Researcher: The target is a YceD family protein from Algiphilus: MTKCLRVSIIAPAMGTHSLPERVILDRFCGKQQEVAATLGPKDLPRLAALLKAPEWSVAVQARGERPRFAVHRVVGGAEGFLPLECARCMRIFEWPLHLAFAVVVVQGEEEEARWIEQEDTWRAEDAVLPLLERLEDELLLALPDLPRCEDDACESHAENWKSSGPAPGSHGE

The starting minibinder is: WNSKEERRAEELKLRRKFLKTIKYFKRKLKKAKKSGNKKKYRRIKKEFRRELRYYRRLFRRLLKQQ

Predicted complex (target, then binder):
């Protein structure tokens, strides 16, 4: 049986969604497996619930590591543009995402408690890491609190303000 | 037995609760990051990830009903 399923979808022809939803933790980390994919709204329902635009994508990648006995680590990142609503002008703009993360994968509360003071952690159960779900967690964590666009349209909206000349009573506006 | 209108109302309620949760934790993370307290920042991220896992189950159930 061929159990060494390396995700080889990094190439442009792999614009399909073939990132494994779950991986076997010991194998992913022990063999230092790498995965990469371009994800969209169908892959990331929680993120899609927050974004108002129907089309977007984000390139994600992750690598398992086992730096020493009984320690499972995942390092990875994401890049792309997310359609966010500007907090200033309320228009949808393309927010540039650049994310890098490193976490220790823990099983159960005792292991989590051992690591929480030193490392970010992901939970896994039954030796299975729900990788897609955890990648979505990191994307949600990466979202800005108050996104603001920097485009000329936002500045042009400010220039339409009536205070560009001496106007009576415009100050109280 | 949920009507189409009741299912839509439940979806909107879930989305609204999720957005509130996101905003709450983003504010807490911003304050912790400014303080420079890395251990507190990490602890808040742990709590946030726990809430995200909870919402994952709720969104999964909502999609299954469709």
């Amino acid at each position: 049986m061929t159990k060494c399923l390396r995700v080889s979808i990094i190439a442009p022809a792999m614009g399909t969604h073939s990132l494994p939803e779950r991986v076997i933790l010991d194998r992913f980390c022990g063999k230092q497996q790498e995965v990469a994919a371009t994800l969209g709204p169908k892959d990331l329902p929680r993120l899609a619930a927050l974004l108002k635009a129907p089309e977007w994508s984000v390139a994600v990648q992750a690598r398992g590591e086992r730096p020493r006995f009984a320690v499972h680590r995942v390092v990875g990142g994401a890049e792309g543009f997310l359609p966010l609503e500007c907090a200033r002008c309320m228009r949808i703009f393309e927010w540039p995402l650049h994310l890098a993360f490193a976490v220790v994968v823990v099983q159960g509360e005792e292991e989590e408690a051992r690591w929480i003071e030193q490392e970010d952690t992901w939970r896994a159960e039954d030796a299975v890491l729900p990788l897609l779900e955890r990648l979505e967690d990191e994307l949600l964590l990466a979202l800005p609190d108050l996104p603001r666009c920097e485009d000329d349209a936002c500045e042009s909206h400010a220039e339409n303000w009536k205070s560009s000349g001496p106007a009576p009573g415009s100050h109280g506006e | 037995w949920n009507s189409k209108e009741e299912r839509r109302a439940e979806e909107l309620k879930l989305r609204r609760k999720f957005l509130k949760t996101i905003k709450y934790f983003k504010r807490k993370l911003k304050k912790a990051k400014k303080s420079g307290n890395k251990k507190k920042y990490r602890r808040i991220k742990k709590e946030f990830r726990r809430e995200l896992r909870y919402y994952r189950r709720l969104f999964r159930r909502l999609l299954k009903q469709q």

Modeller: All structures and binding effects here are computed estimates, untested by experiment.

Researcher: The first trial is L19D+K26R+K45H. In the binder's first helix, Leu19 rests on target Leu50, and Lys26 hydrogen-bonds to the target backbone at Leu140, Leu141 and Leu143. In the second, Lys45 pairs with target Asp120. Would this tighten or loosen the grip?

Modeller: Loosen it greatly, by prediction, with no reliable placement. Putting charge against a leucine and shortening a salt-bridge partner could both hurt.

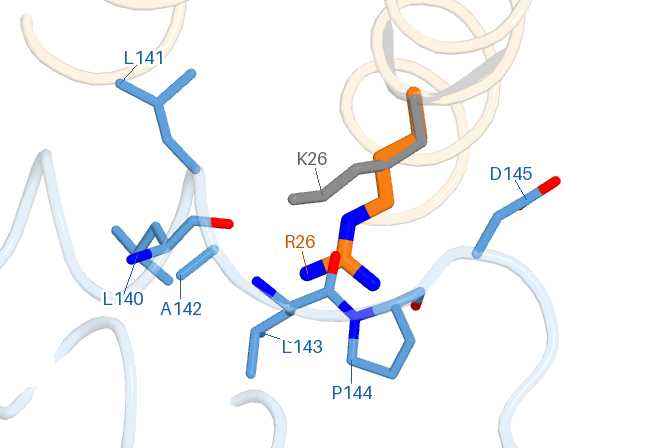
K26R overlaid on the earlier pose near target Leu140–Asp145, with the old side chain gray, the new orange and target residues blue. Here and below, any dashes link polar atoms that lie close in one sampled model; some don't hold up in repeat predictions, and the text doesn't count them.

Researcher: Binder Phe18 nestles against target Arg46, Leu50 and Leu140, while binder Arg53 lies against target Arg123 and Arg134. Does binding survive F18T+R53L intact?

Modeller: No, predicted binding weakens sharply. Thr18 reaches only Leu50, and Leu53 has no lasting partner. Threonine is probably too small to bridge the target's helices as the ring does.

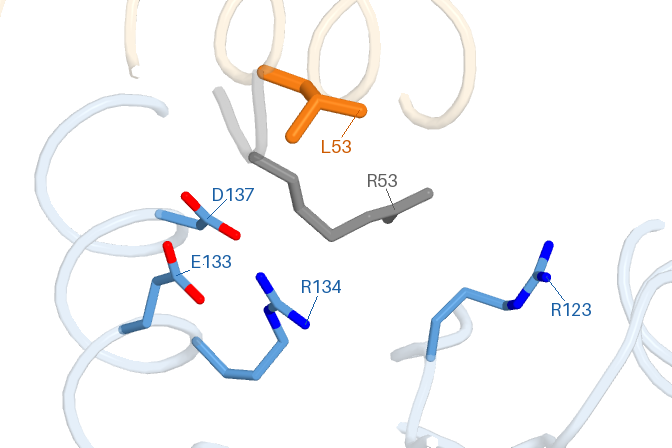
R53L beside target Arg123, Glu133, Arg134 and Asp137.

Researcher: In the binder's second helix, Arg42 grips the target's Glu117–Asp120 loop, Arg49 pairs with target Glu138, and Tyr55 grazes target Arg46. Is R42K+R49E+Y55R a stronger or weaker candidate?

Modeller: Much weaker, it seems, and no dependable complex emerges. Glu49 could repel Glu138, though any of the three edits might contribute.

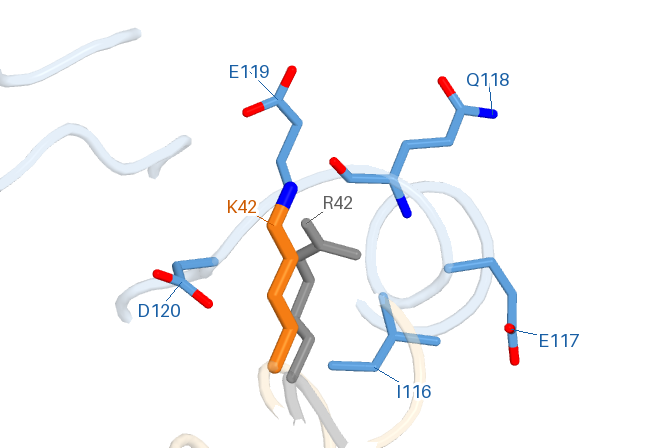
R42K overlaid on the earlier pose beside target Ile116–Asp120.

Researcher: Would I regret ordering L29D+R42Y? It replaces that loop-gripping arginine and binder Leu29, which brushes target Leu141.

Modeller: Probably; modelled binding is far worse. Tyr42 covers the loop but loses the Asp120 salt bridge and Glu117 hydrogen bond, while Asp29 finds no partner. This acidic loop may prefer a cation.

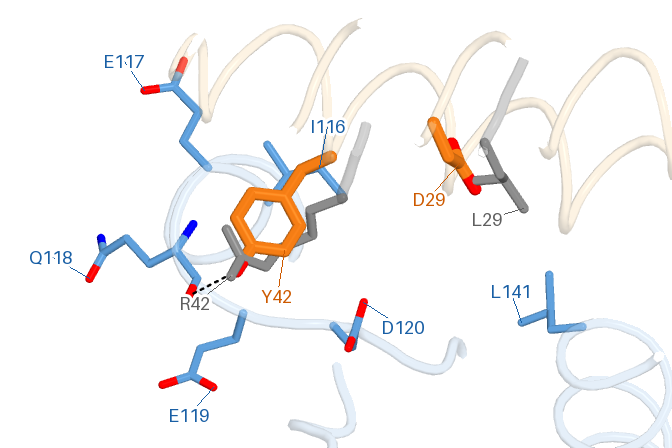
R42Y and L29D with target Ile116–Asp120 and Leu141.

Researcher: Binder Arg43 has no regular target contact, whereas Arg49 touches target Leu141 as well as Glu138. Does R43K+R49I bind more poorly than the baseline, as my colleague thinks?

Modeller: Yes, much more poorly in the prediction. Lys43 stays unengaged, Ile49 only skims target Asp137, and the binder shifts. Losing the Glu138 salt bridge is the likelier cause.

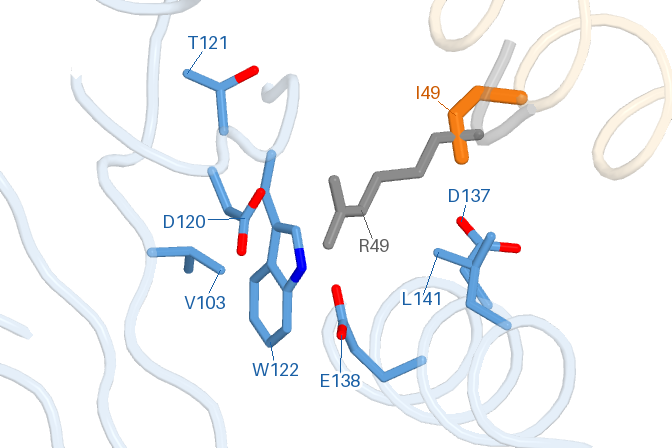
R49I near target Asp137, Glu138 and Leu141.

Researcher: Binder Leu52 lies on target Asp137 and Leu140, its backbone hydrogen-bonded to target Arg46. Would R43L+L52R+R53Y, also replacing the free Arg43 and the Arg53 facing target arginines, tighten or loosen the grip?

Modeller: It is expected to loosen it severely, leaving the pose uncertain. A long cation at 52 may fit badly between Leu140 and Arg46.

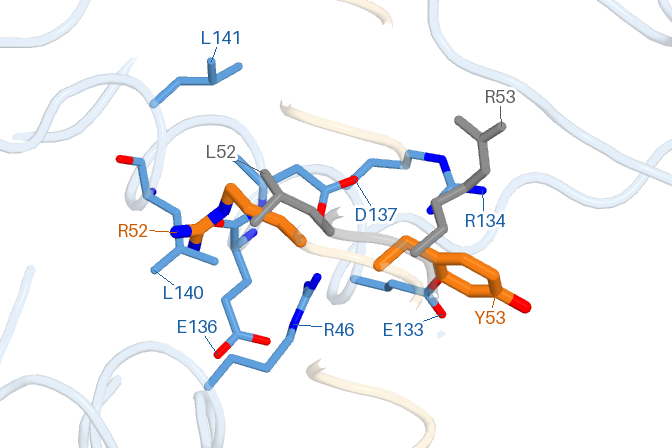
R53Y and L52R overlaid on the earlier pose near target Arg46, Arg134, Asp137 and Leu140.

Researcher: Does binding survive K26L+L52I intact? That changes binder Lys26, with its bonds to the target backbone, and Leu52, on target Leu140.

Modeller: No, computed binding falls steeply. Leu26 touches target Leu143 and Asp145 without those hydrogen bonds. Ile52 keeps the leucine's contacts, but binder Arg42 loses target Asp120. Which edit is responsible is unclear.

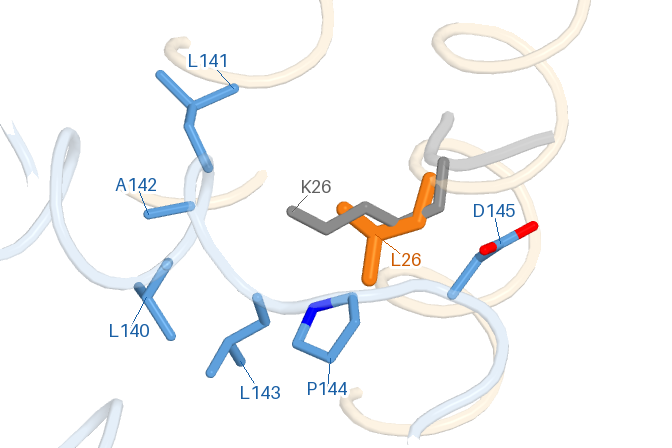
K26L beside target Leu140–Asp145.

Researcher: On the binder's second helix, Lys46 pairs with target Glu112, and Arg56 with target Glu133. Is K46R+R56K a stronger or weaker candidate?

Modeller: Neither; it seems equivalent. Both salt bridges disappear, but Arg46 of the binder still touches Glu112 and Lys56 still touches Glu133. Those particular bridges appear dispensable, at least with the charges retained.

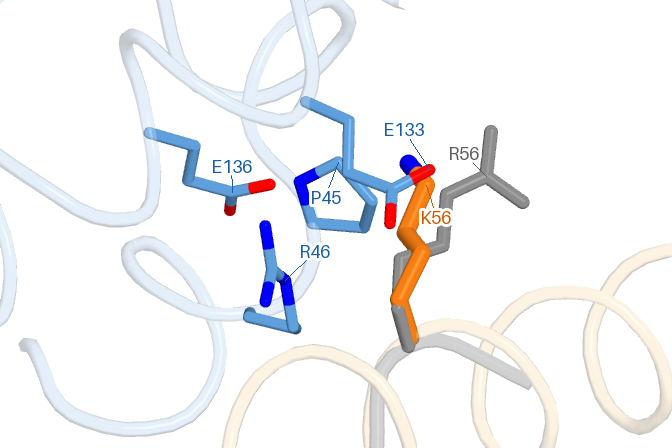
R56K near target Arg46, Glu133 and Glu136.

Researcher: Would I regret ordering F18D+K26M? It removes the binder's ring over target Leu50 and Leu140, and its lysine bonded to the target backbone.

Modeller: Probably; predicted binding is far poorer, with no trustworthy pose. Burying aspartate against two leucines is plausibly costly, though Met26 may share the blame.

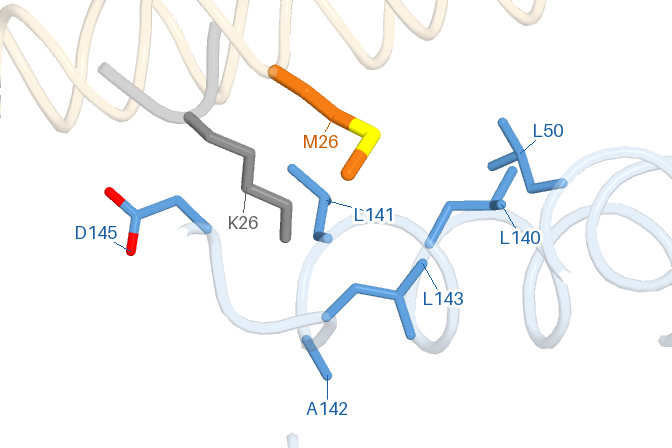
K26M with target Leu50, Leu140, Leu143 and Asp145.

Researcher: F18L+R53F+R56D replaces that same binder ring, Arg53 by the target arginines, and Arg56 on target Glu133. My colleague expects poorer binding. Do you?

Modeller: Yes, the predicted drop is large. Leu18 misses target Leu140, and Phe53 makes only glancing contact. Asp56 pairs with target Arg46 but sits near target Glu133 and Glu136, so repulsion may offset that gain.

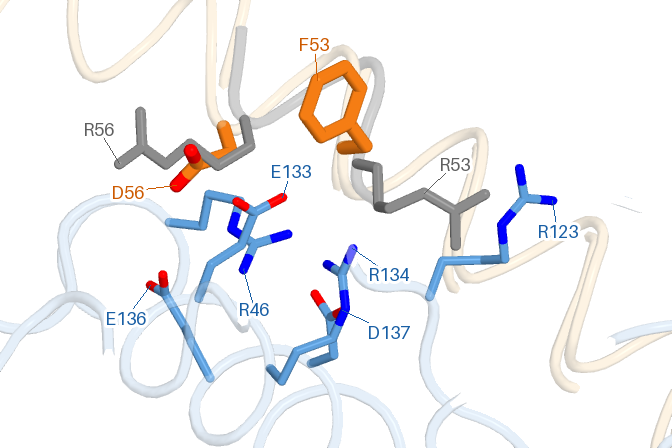
R56D and R53F near target Arg46, Glu133, Arg134 and Glu136.

Researcher: Binder Phe48 rests on target Leu141, while Lys26 and Leu52 both engage target Leu140. Would K26I+F48I+L52M tighten or loosen the grip?

Modeller: Loosen it considerably, the prediction says. Ile48 and Met52 both touch Leu141, but Ile26 lacks the lysine's hydrogen bonds, and bridges to target Asp120 and Glu112 vanish elsewhere. The reshaped side chains may seat the helices differently.

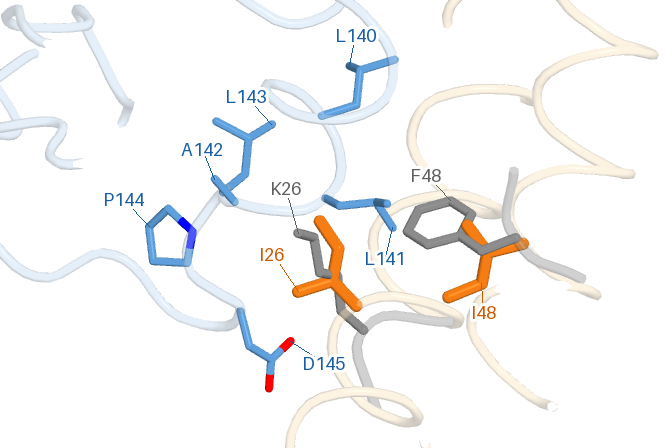
K26I and F48I beside target Leu140–Asp145.

Researcher: Does binding survive K26M+K39H+F59Y intact? Besides Lys26 on the target backbone, it changes binder Lys39, grazing target Glu117, and Phe59, on target Arg46 and Ala49.

Modeller: No, modelled binding weakens greatly. His39 gains a hydrogen bond to Glu117, but Met26 makes none, Tyr59 leaves Arg46, and binder Leu63 leaves target Pro45. That end of the helix may sit less snugly.

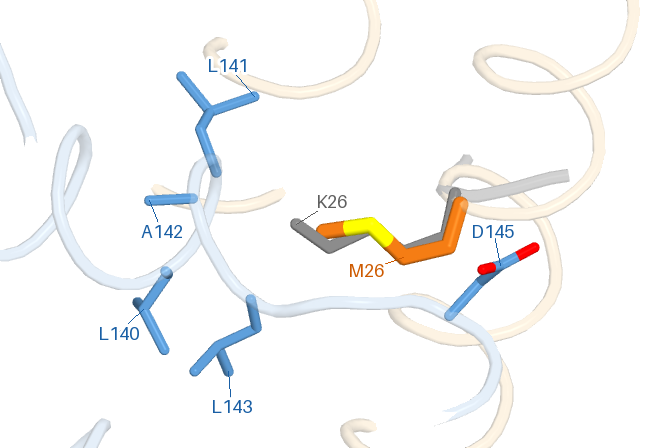
K26M near target Leu141, Leu143 and Asp145.

Researcher: Is F48W+R53E a stronger or weaker candidate? Binder Phe48 covers target Leu141, and Arg53 faces like charges on target Arg123 and Arg134.

Modeller: Far weaker, it seems. Glu53 pairs with Arg134 but approaches target Glu133. Trp48 stays on Leu141, while binder Lys26 loses its bond there, perhaps crowded by the larger ring.

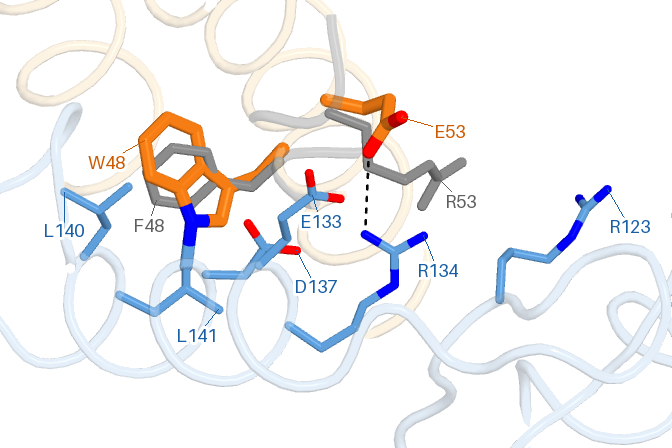
R53E and F48W near target Glu133, Arg134 and Leu141.

Researcher: In the binder's first helix, Leu19 touches target Leu50, and Lys30 just reaches target Asp145. Would I regret ordering L19A+K30R?

Modeller: No, predicted binding improves, and this becomes the baseline. Arg30 forms a salt bridge with Asp145, while Ala19 hardly meets Leu50. Arginine's reach may explain the gain, though neither edit appears alone.

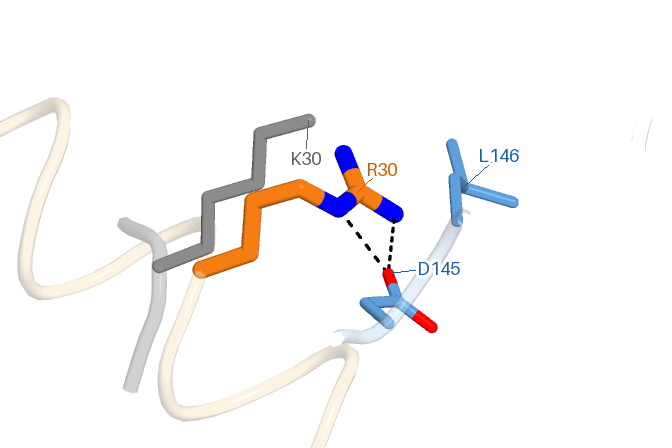
K30R beside target Asp145 and Leu146.

Researcher: K26L+R53S+R60D replaces binder Lys26, still bonded to the target backbone, Arg53, against target Arg123 and Arg134, and the unengaged Arg60. Is my colleague right that it binds more poorly?

Modeller: No, it is predicted to bind more strongly, and all three edits join the baseline. Leu26 rests on target Leu143 and Asp145, Ser53 makes faint contact, and Asp60 stays free. Binder Arg57 now pairs with target Glu133. A small residue at 53 may ease repulsion without adding bulk. Leu26 also appears in an earlier, much weaker variant, so its neighbours evidently matter.

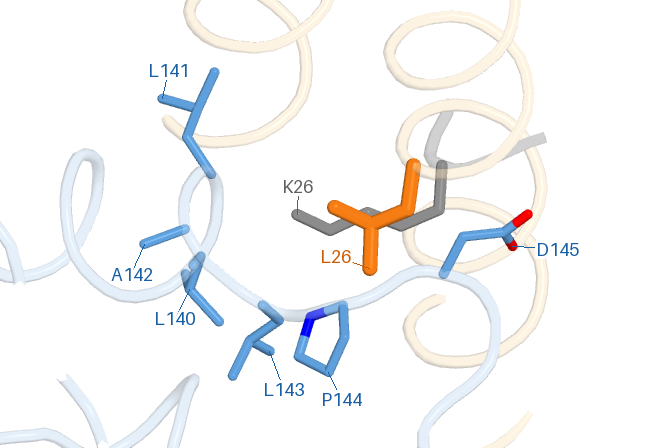
K26L with target Leu140–Asp145.

Researcher: Binder Arg27 brushes target Asp145, Leu52 lies on target Asp137 and Leu140, and Arg56 touches target Arg46 and Glu133. Would R27G+L52A+R56G tighten or loosen the grip?

Modeller: Neither, by prediction, so the baseline stands. Ala52 keeps only its backbone bond to Arg46, and both glycines make scant contact. Binder Phe48 now reaches Leu140 and Leu26 reaches target Leu141, which may compensate.

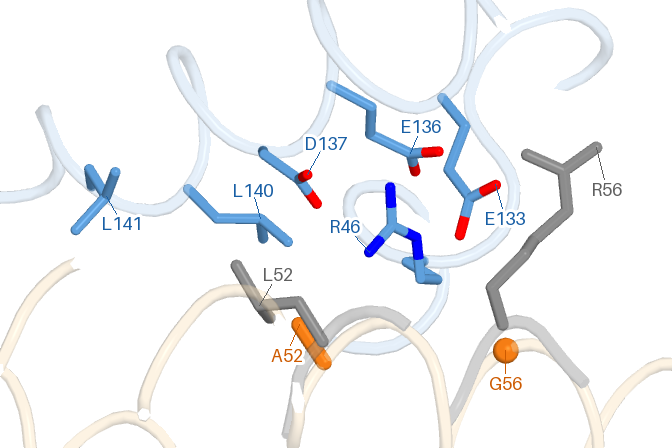
L52A and R56G near target Arg46, Glu133, Asp137 and Leu140.

Researcher: Which design is best overall?

Modeller: The one carrying L19A+K26L+K30R+R53S+R60D, predicted to bind far better than the start: WNSKEERRAEELKLRRKFAKTIKYFLRKLRKAKKSGNKKKYRRIKKEFRRELSYYRRLFDRLLKQQ

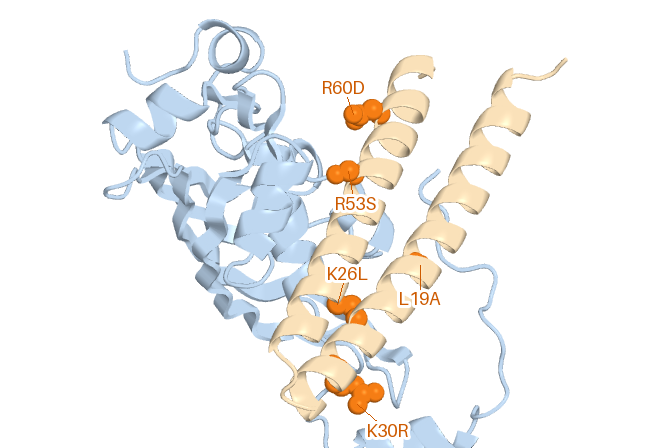
The final complex, with the target pale blue, the binder pale orange and the changed side chains as orange spheres.

Researcher: What does this target want from a binder?

Modeller: The predictions favor a hydrophobic centre flanked by cations, though combined edits leave individual roles inferred. Binder Phe18 and Ile22 cover target Leu50, Phe48 covers Leu141, Phe59 covers Ala49, and Leu26 meets Leu143. Binder Arg30, Arg42, Lys45, Arg49 and Arg57 engage target Asp145, the Glu117 loop, Asp120, Glu138 and Glu133, respectively.

Small residues seem acceptable at binder positions 19, 52, 53 and 56, and the hydrogen bonds from 26 can be spared in some settings. The predictions argue against shrinking Phe18, replacing Arg42 or Arg49, putting acids against the target's leucines, or adding charge at 52.